A binder for the FAD:protein FMN transferase of Gilliamella apicola faces a mixed chemical problem. The site combines a strand's backbone hydrogen-bonding groups, aliphatic side chains and nearby charges, and a partner must cover the nonpolar surface without leaving buried polar groups unsatisfied.

Target sequence: MGFKDANIPTTNSLQACLNLINPYNVHLRNDEQTIYLSKKGVEINLGGNVLNIGCSPIHDKGYWSVGIQNPSKTRGNIISVLMVKNVSVVTSGIYERCFKVDNKIFHHLFDTNTGMLINTNIASVTIIANKSIDAEVWSTAGFQSSVEKAIDYLSKQKNIEFVVIDNCGKHYYSKGLIKKINIFIF

Starting minibinder, 66 residues: MLRVRIRGEDGSIIEEFLIPVFDGATVRVRDITVERDDERDTLSVTIIFEYSDGSTQRLDSVFNLN

This is the structural model for those sequences.
């Protein structure tokens, strides 16, 4: 029985999904630095850089609920939840790659071939990998000039799964993700 | 300063501690590694922070799982 075999609707009521995936805590925390300690497992969450080991003591099947930051809202607001075990999950958002001048926000991504600033329709890149350093590296490297280029580039890597979110909030998944990982979108 | 909350099995806060990071600098987490010692029932956590100038800072912590 795999994680994707759960009878949890992916597009239905937010509250119903939250009750199933987090029966003891209705608020998923992605705005706080925490280390969750138990004999069954551990989760370290450092503001969008997550590592979990073993089983969550909260959920029936031991999966950890890892929220993905809504890239169009302030920190603490999630757009989706991943149900995972024994992985690192790192999200890099476009909001980490901007600077502000005279109340205007500018992106500072550079094309290494031209040296020019790159506009992108990517709002965030989330990487799931066994090692935290791999998840961090590919979440950064996945910020390409377009979602299509990011998918092409990231899909060549065998040791990761990914979620790319565009500036309209649309989710794009690695082919292996849907087979291995339940994701709930709000 | 980076505030970290240690939560137990029931979700209650057991402990809080502050991780000293360079003030005024942009910092991100480069790596997290964890080693569990089942004999001692401890968890050793290593965090590597990376600053915008490319320099790094290492934090090592040990937690009791009891």
């Amino acid at each position: 029985m795999g994680f994707k075999d759960a009878n949890i609707p992916t597009t239905n009521s937010l509250q119903a999904c939250l009750n199933l995936i987090n029966p003891y805590n209705v608020h998923l925390r992605n705005d706080e630095q925490t280390i969750y300690l138990s004999k069954k497992g551990v989760e370290i969450n450092l503001g969008g850089n997550v590592l979990n080991i073993g089983c969550s003591p909260i959920h029936d099947k031991g999966y950890w609920s890892v929220g993905i930051q809504n890239p169009s809202k302030t920190r603490g607001n999630i757009i989706s939840v991943l149900m995972v075990k024994n992985v690192s999950v790192v999200t890099s958002g476009i909001y980490e790659r901007c600077f502000k001048v005279d109340n205007k926000i500018f992106h500072h991504l550079f094309d290494t071939n031209t040296g020019m600033l790159i506009n992108t329709n990517i709002a965030s890149v989330t990487i799931i990998a066994n090692k935290s350093i791999d998840a961090e590296v590919w979440s950064t490297a996945g910020f390409q000039s377009s979602v299509e280029k990011a998918i092409d580039y990231l899909s060549k890597q065998k040791n990761i799964e990914f979620v790319v979110i565009d500036n309209c909030g649309k989710h794009y998944y690695s082919k292996g993700l849907i087979k291995k990982i339940n994701i709930f979108i709000f | 300063m980076l505030r970290v909350r240690i939560r137990g099995e029931d979700g209650s806060i057991i402990e809080e501690f502050l991780i000293p990071v360079f003030d005024g600098a942009t910092v991100r987490v480069r790596d997290i590694t964890v080693e569990r010692d089942d004999e001692r029932d401890t968890l050793s956590v290593t965090i590597i922070f990376e600053y915008s100038d490319g320099s790094t800072q290492r934090l090592d912590s040990v937690f009791n799982l009891n």

All structures and binding effects here are computed, and none has been measured. In the starting model, the binder's first strand pairs with the target strand running from Gln33 to Leu37, while its third strand lies against target Ile44, Leu46 and Leu51. Each candidate is compared with the template, the best design up to that point.

## Candidate 1: Val4Ile

Applied to this binder, Val4Ile is predicted to benefit binding. The first-strand valine rests against target Gln33 and Ile35. Isoleucine keeps both and also reaches Leu46, so its extra carbon probably fills nonpolar space. Although binder Val34 loses contact with target Leu51, this candidate becomes the template.

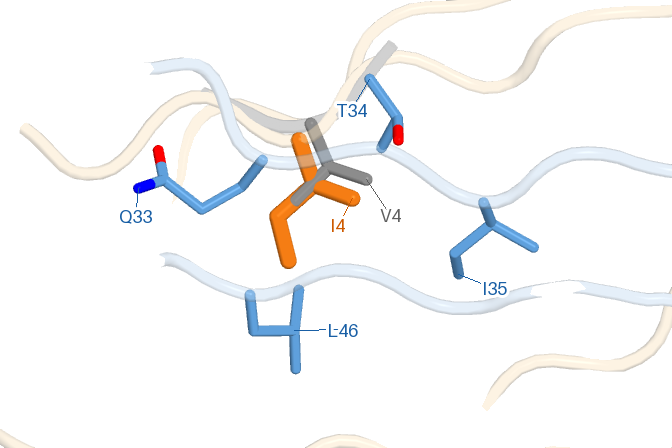
Val4Ile, with the old side chain gray, the new one orange, and target Gln33, Thr34, Ile35 and Leu46 blue. Dashes in these pictures mark polar contacts in a single prediction; the description keeps to bonds found in a majority of the models.

## Candidate 2: Asp31Asn

Predicted binding after Asp31Asn is about the same. Either residue, in the third strand, lies against target Ile133 and hydrogen-bonds to its backbone, suggesting that the charge is dispensable. The template keeps aspartate.

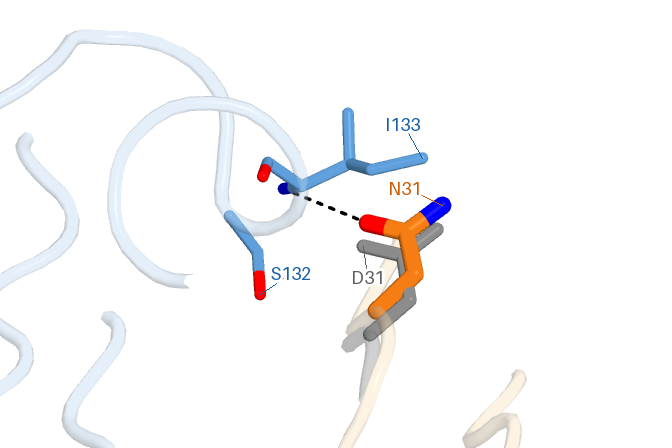
Asp31Asn beside target Ser132 and Ile133.

## Candidate 3: Leu65Lys

With Leu65Lys, the binder is expected to bind far less tightly. This loop leucine makes a backbone hydrogen bond to target Lys39 in the template, and touches target Leu37 in the starting model. The variant cannot be placed reliably. A positive charge may be unwelcome near those residues, and leucine stays.

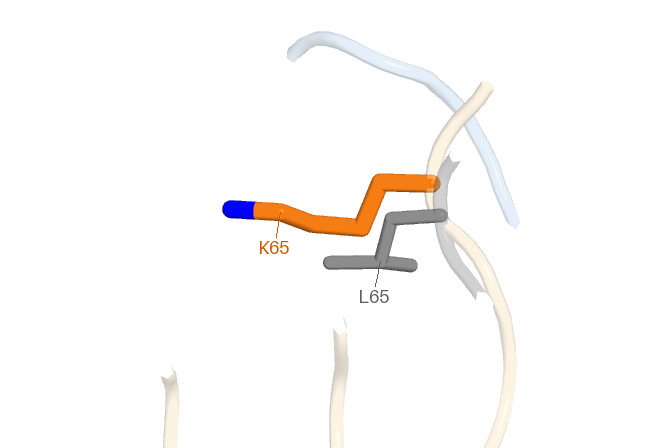
Leu65Lys, with no target residue near enough to be drawn.

## Candidate 4: Ile6Val

Variant Ile6Val behaves as an improved binder in the model. Both side chains extend from the first strand onto target Ile35 and Leu37, so the contacts do not explain the gain. The smaller branched residue may simply fit more easily. Val6 joins the template.

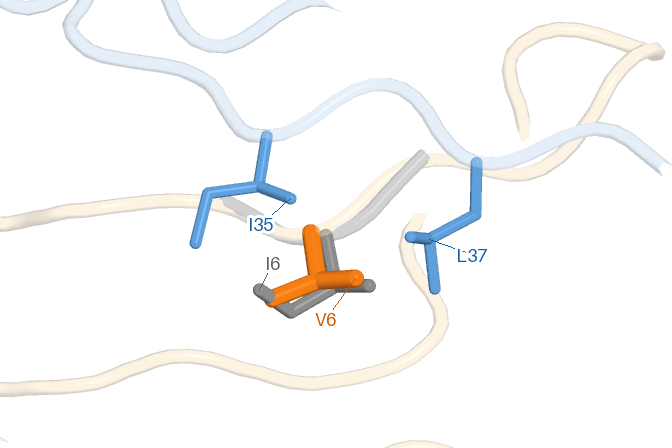
Ile6Val beside target Ile35 and Leu37.

## Candidate 5: Asp10Leu

With Asp10Leu in place, predicted binding falls sharply. The loop aspartate only grazes target Tyr24, and the variant has no dependable bound arrangement, so contacts offer little explanation. Aspartate often stabilizes turns and may do so here. It is retained.

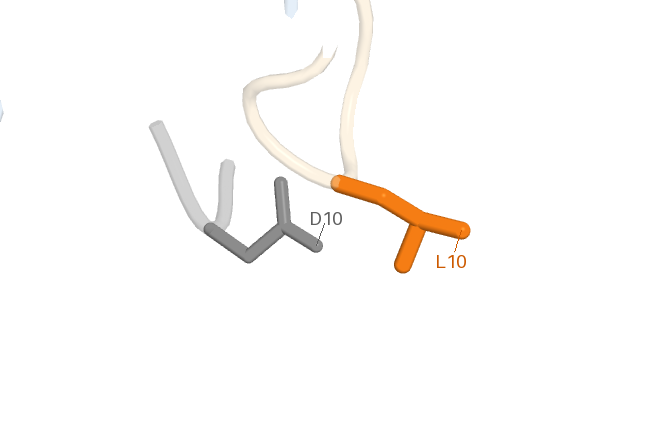
Asp10Leu laid onto the template's pose, with no target residue close enough to show.

## Candidate 6: Ile32Val

Ile32Val is predicted to be detrimental to binding. From the third strand, isoleucine touches target Ile44, Leu46, Leu51 and Ser132. Valine keeps the backbone hydrogen bond to Ser132 but packs only against Ile44 and Leu51. The binder shifts: its Val29 loses a hydrogen bond to target Asn49, and its Leu2 moves from target Gln33 to Leu28. Valine seems too short for this patch, and Ile32 stays.

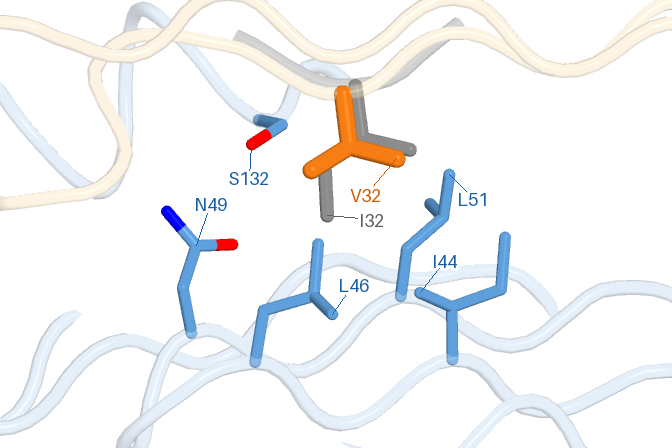
Ile32Val among target Ile44, Leu46, Asn49, Leu51 and Ser132.

## Candidate 7: Glu9Gln and Val45Thr

After Glu9Gln and Val45Thr, computed binding is essentially unchanged. The loop glutamine keeps glutamate's contacts with target Ser38 and Pro57 and adds backbone hydrogen bonds to Tyr36 and Leu37. In the fourth strand, threonine meets target Ile44 as the similarly shaped valine does. Binder Arg36 also gains a hydrogen bond to the backbone of target Lys39. The new bonds might offset a more polar contact at position 45, but the effects cannot be separated. Neither mutation is kept.

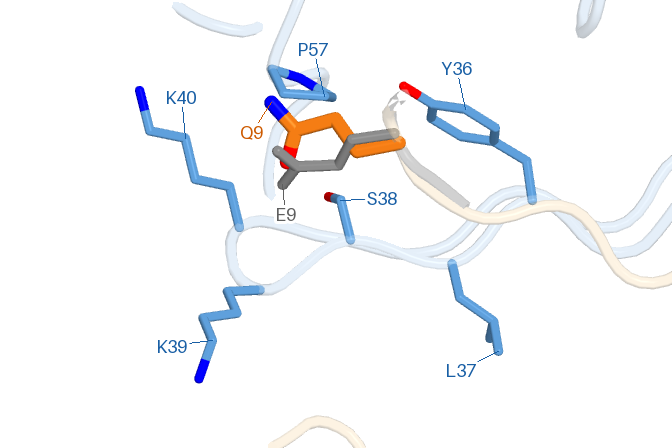
Glu9Gln with target Tyr36, Leu37, Ser38 and Pro57 among its neighbors.

## Candidate 8: Phe63Val

With Phe63Val, much looser binding is expected. The fifth-strand ring covers target Ile35 and Leu37, whereas valine reaches only Leu37. The binder moves and makes new contacts elsewhere, but its Ile4 leaves target Leu46 and its Arg28 loses a salt bridge to target Glu136. The ring's bulk appears to help seat the whole binder, and Phe63 remains.

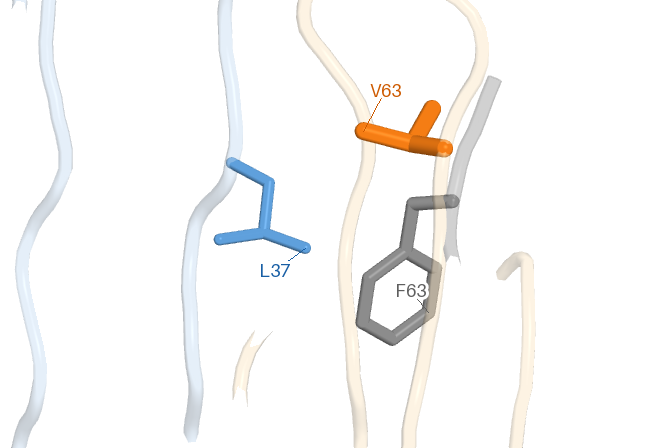
Phe63Val near target Leu37, with the old binder laid onto the new pose.

## Candidate 9: Arg28Gln

Variant Arg28Gln is modelled as equivalent to the template. The third-strand arginine forms a salt bridge with target Glu136 and a hydrogen bond to Thr140, but lies near the target's positive Arg97. Glutamine trades all this for a hydrogen bond to Arg97. Lost attraction and relieved repulsion plausibly cancel, and the template is unchanged.

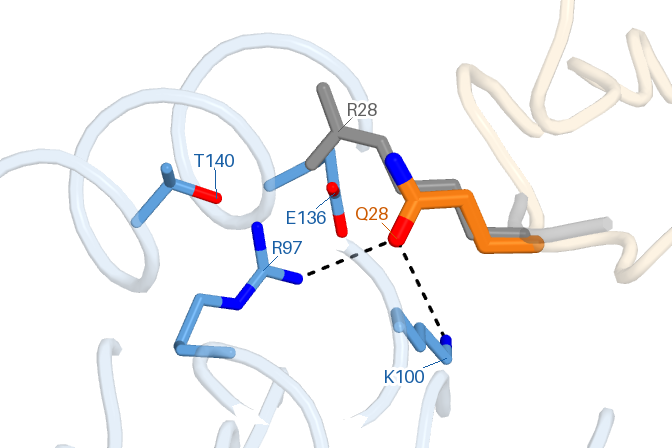
Arg28Gln with target Arg97, Lys100, Glu136 and Thr140.

## Candidate 10: Ile4Ser

With Ile4Ser in place, computed binding drops steeply. Isoleucine nestles against target Gln33, Ile35 and Leu46, while serine merely brushes Gln33 and Leu46. Binder Leu2 also loses target Gln33. New contacts, including a salt bridge from binder Asp41 to target Lys39, do not compensate. The order of isoleucine, valine and serine suggests a need for nonpolar bulk, and Ile4 stays.

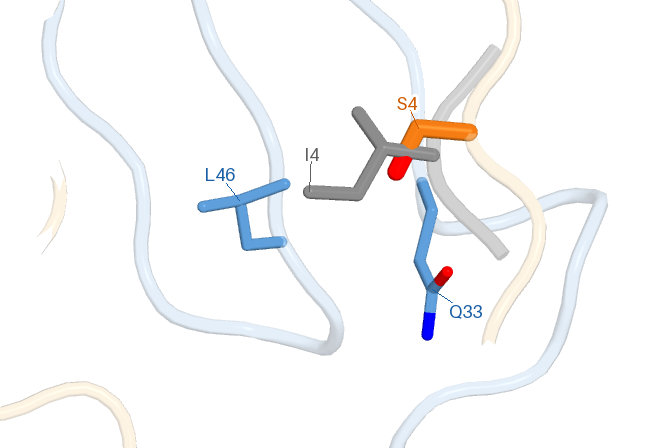
Ile4Ser near target Gln33 and Leu46, with the old binder laid onto the new pose.

## Candidate 11: Val6Leu and Glu9Asp

Together, Val6Leu and Glu9Asp are predicted to be highly detrimental. In the template, Val6 contacts target Ile35 and Leu37, and Glu9 contacts target Ser38 and Pro57. The variant yields no trustworthy complex. Leucine might crowd the paired strands, or aspartate might be too short for the loop's contacts, but neither is isolated. Both are dropped.

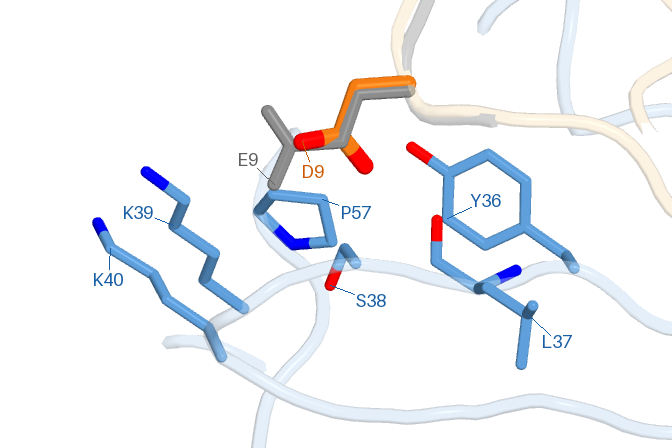
Glu9Asp laid onto the template's pose, near target Tyr36, Leu37, Ser38 and Pro57.

## Candidate 12: Glu9Gln and Val29Leu

Predicted binding after Glu9Gln and Val29Leu is much weaker. Gln9 again adds backbone bonds to target Tyr36 and Leu37. In the third strand, Leu29 still touches target Leu46 and Asn49, but valine's backbone hydrogen bond to Asn49 is gone and the binder shifts. Glutamine is tolerated in candidate 7, which casts suspicion on leucine without proving it responsible. Neither is carried forward.

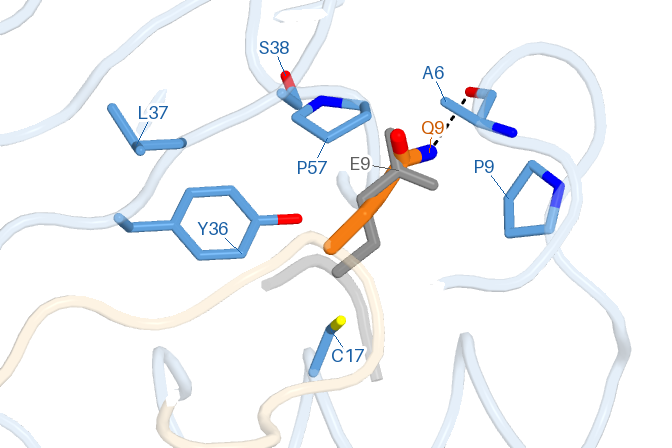
Glu9Gln near target Tyr36, Leu37, Ser38 and Pro57, with the old binder laid onto the new pose.

## Candidate 13: Asp31Asn and Thr46Leu

With Asp31Asn and Thr46Leu, the binder is expected to bind more tightly. Asn31 preserves the contacts with target Ile133, and fourth-strand position 46 has no persistent target contact before or after. Binder Ile32 stops packing against target Ser132, which hardly explains a gain. Since Asp31Asn alone is neutral on an earlier template, leucine may act through the binder's own fold, or the pair may act jointly. Both enter the template.

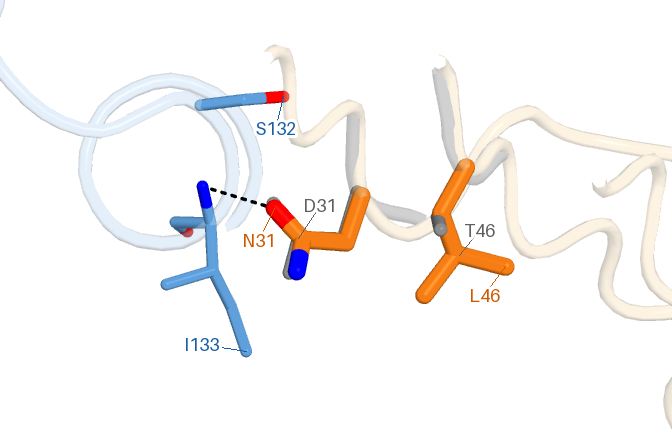
Asp31Asn and Thr46Leu, shown with target Ser132 and Ile133.

## Candidate 14: Val45Ile

Variant Val45Ile is predicted to bind much like the template. Isoleucine keeps valine's contact with target Ile44 and adds Ile35, while binder Glu9 loses a backbone hydrogen bond to target Tyr36. These changes may balance, and valine stays.

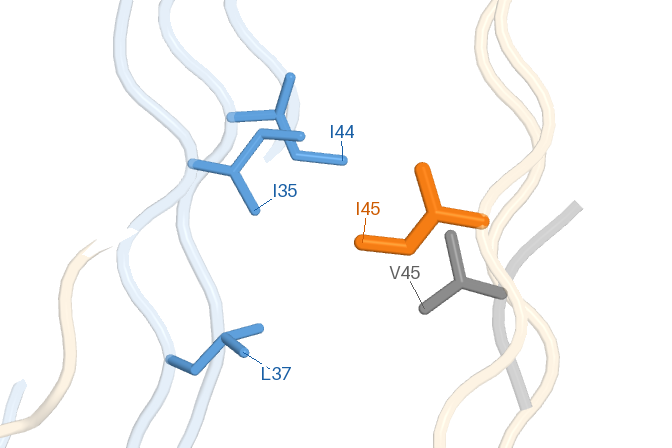
Val45Ile beside target Ile35, Leu37 and Ile44.

## Candidate 15: Ile4Met and Glu9Asp

With Ile4Met and Glu9Asp in place, predicted binding falls greatly. The template's Ile4 fits against target Gln33, Ile35 and Leu46, and its Glu9 engages target Tyr36, Leu37, Ser38 and Pro57. The variant's placement is too uncertain to interpret. Both candidates containing Asp9 fare badly, but flexible methionine could also be at fault. Neither mutation is adopted.

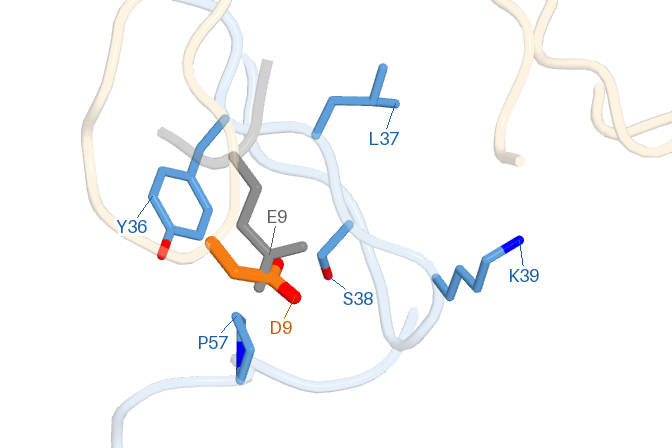
Glu9Asp with target Tyr36, Leu37, Ser38, Lys39 and Pro57.

## What the target asks of a binder

Candidate 13 is the best design overall, carrying Val4Ile, Ile6Val, Asp31Asn and Thr46Leu. Its interface is modelled with confidence, and it is predicted to bind far better than the starting design.

Final sequence: MLRIRVRGEDGSIIEEFLIPVFDGATVRVRNITVERDDERDTLSVLIIFEYSDGSTQRLDSVFNLN

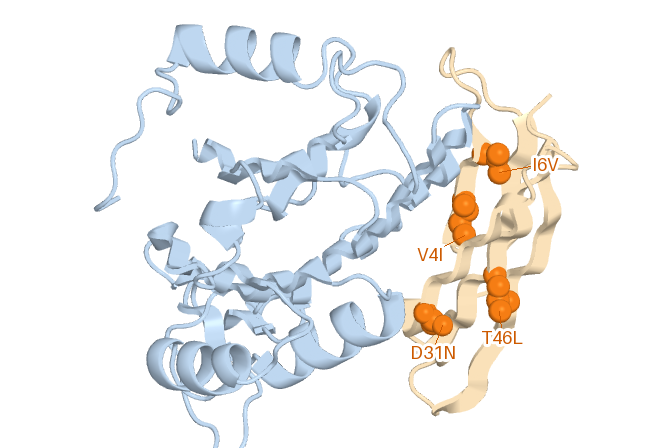
The final complex, with the target pale blue, the binder pale orange and the changed side chains as orange spheres.

The predictions favor strand pairing, through the backbones of binder Arg5, Arg7 and Glu9, flanked by closely fitted nonpolar side chains. Binder Ile4 and Ile32 reach target Leu46, where shorter residues do worse. Target Ile35 and Leu37 are best served by a compact valine at binder position 6 and a broad ring at 63. Polar binder positions 28 and 31 tolerate neutral amides, and position 45 accepts other beta-branched residues. Asn31 and Leu46 in the binder are favored as a pair.

The predictions argue against shrinking binder positions 4, 32 or 63, and against lysine at 65 or leucine at 10. Met4, Leu6, Asp9 and Leu29 also call for caution in the binder, although each appears only alongside another mutation.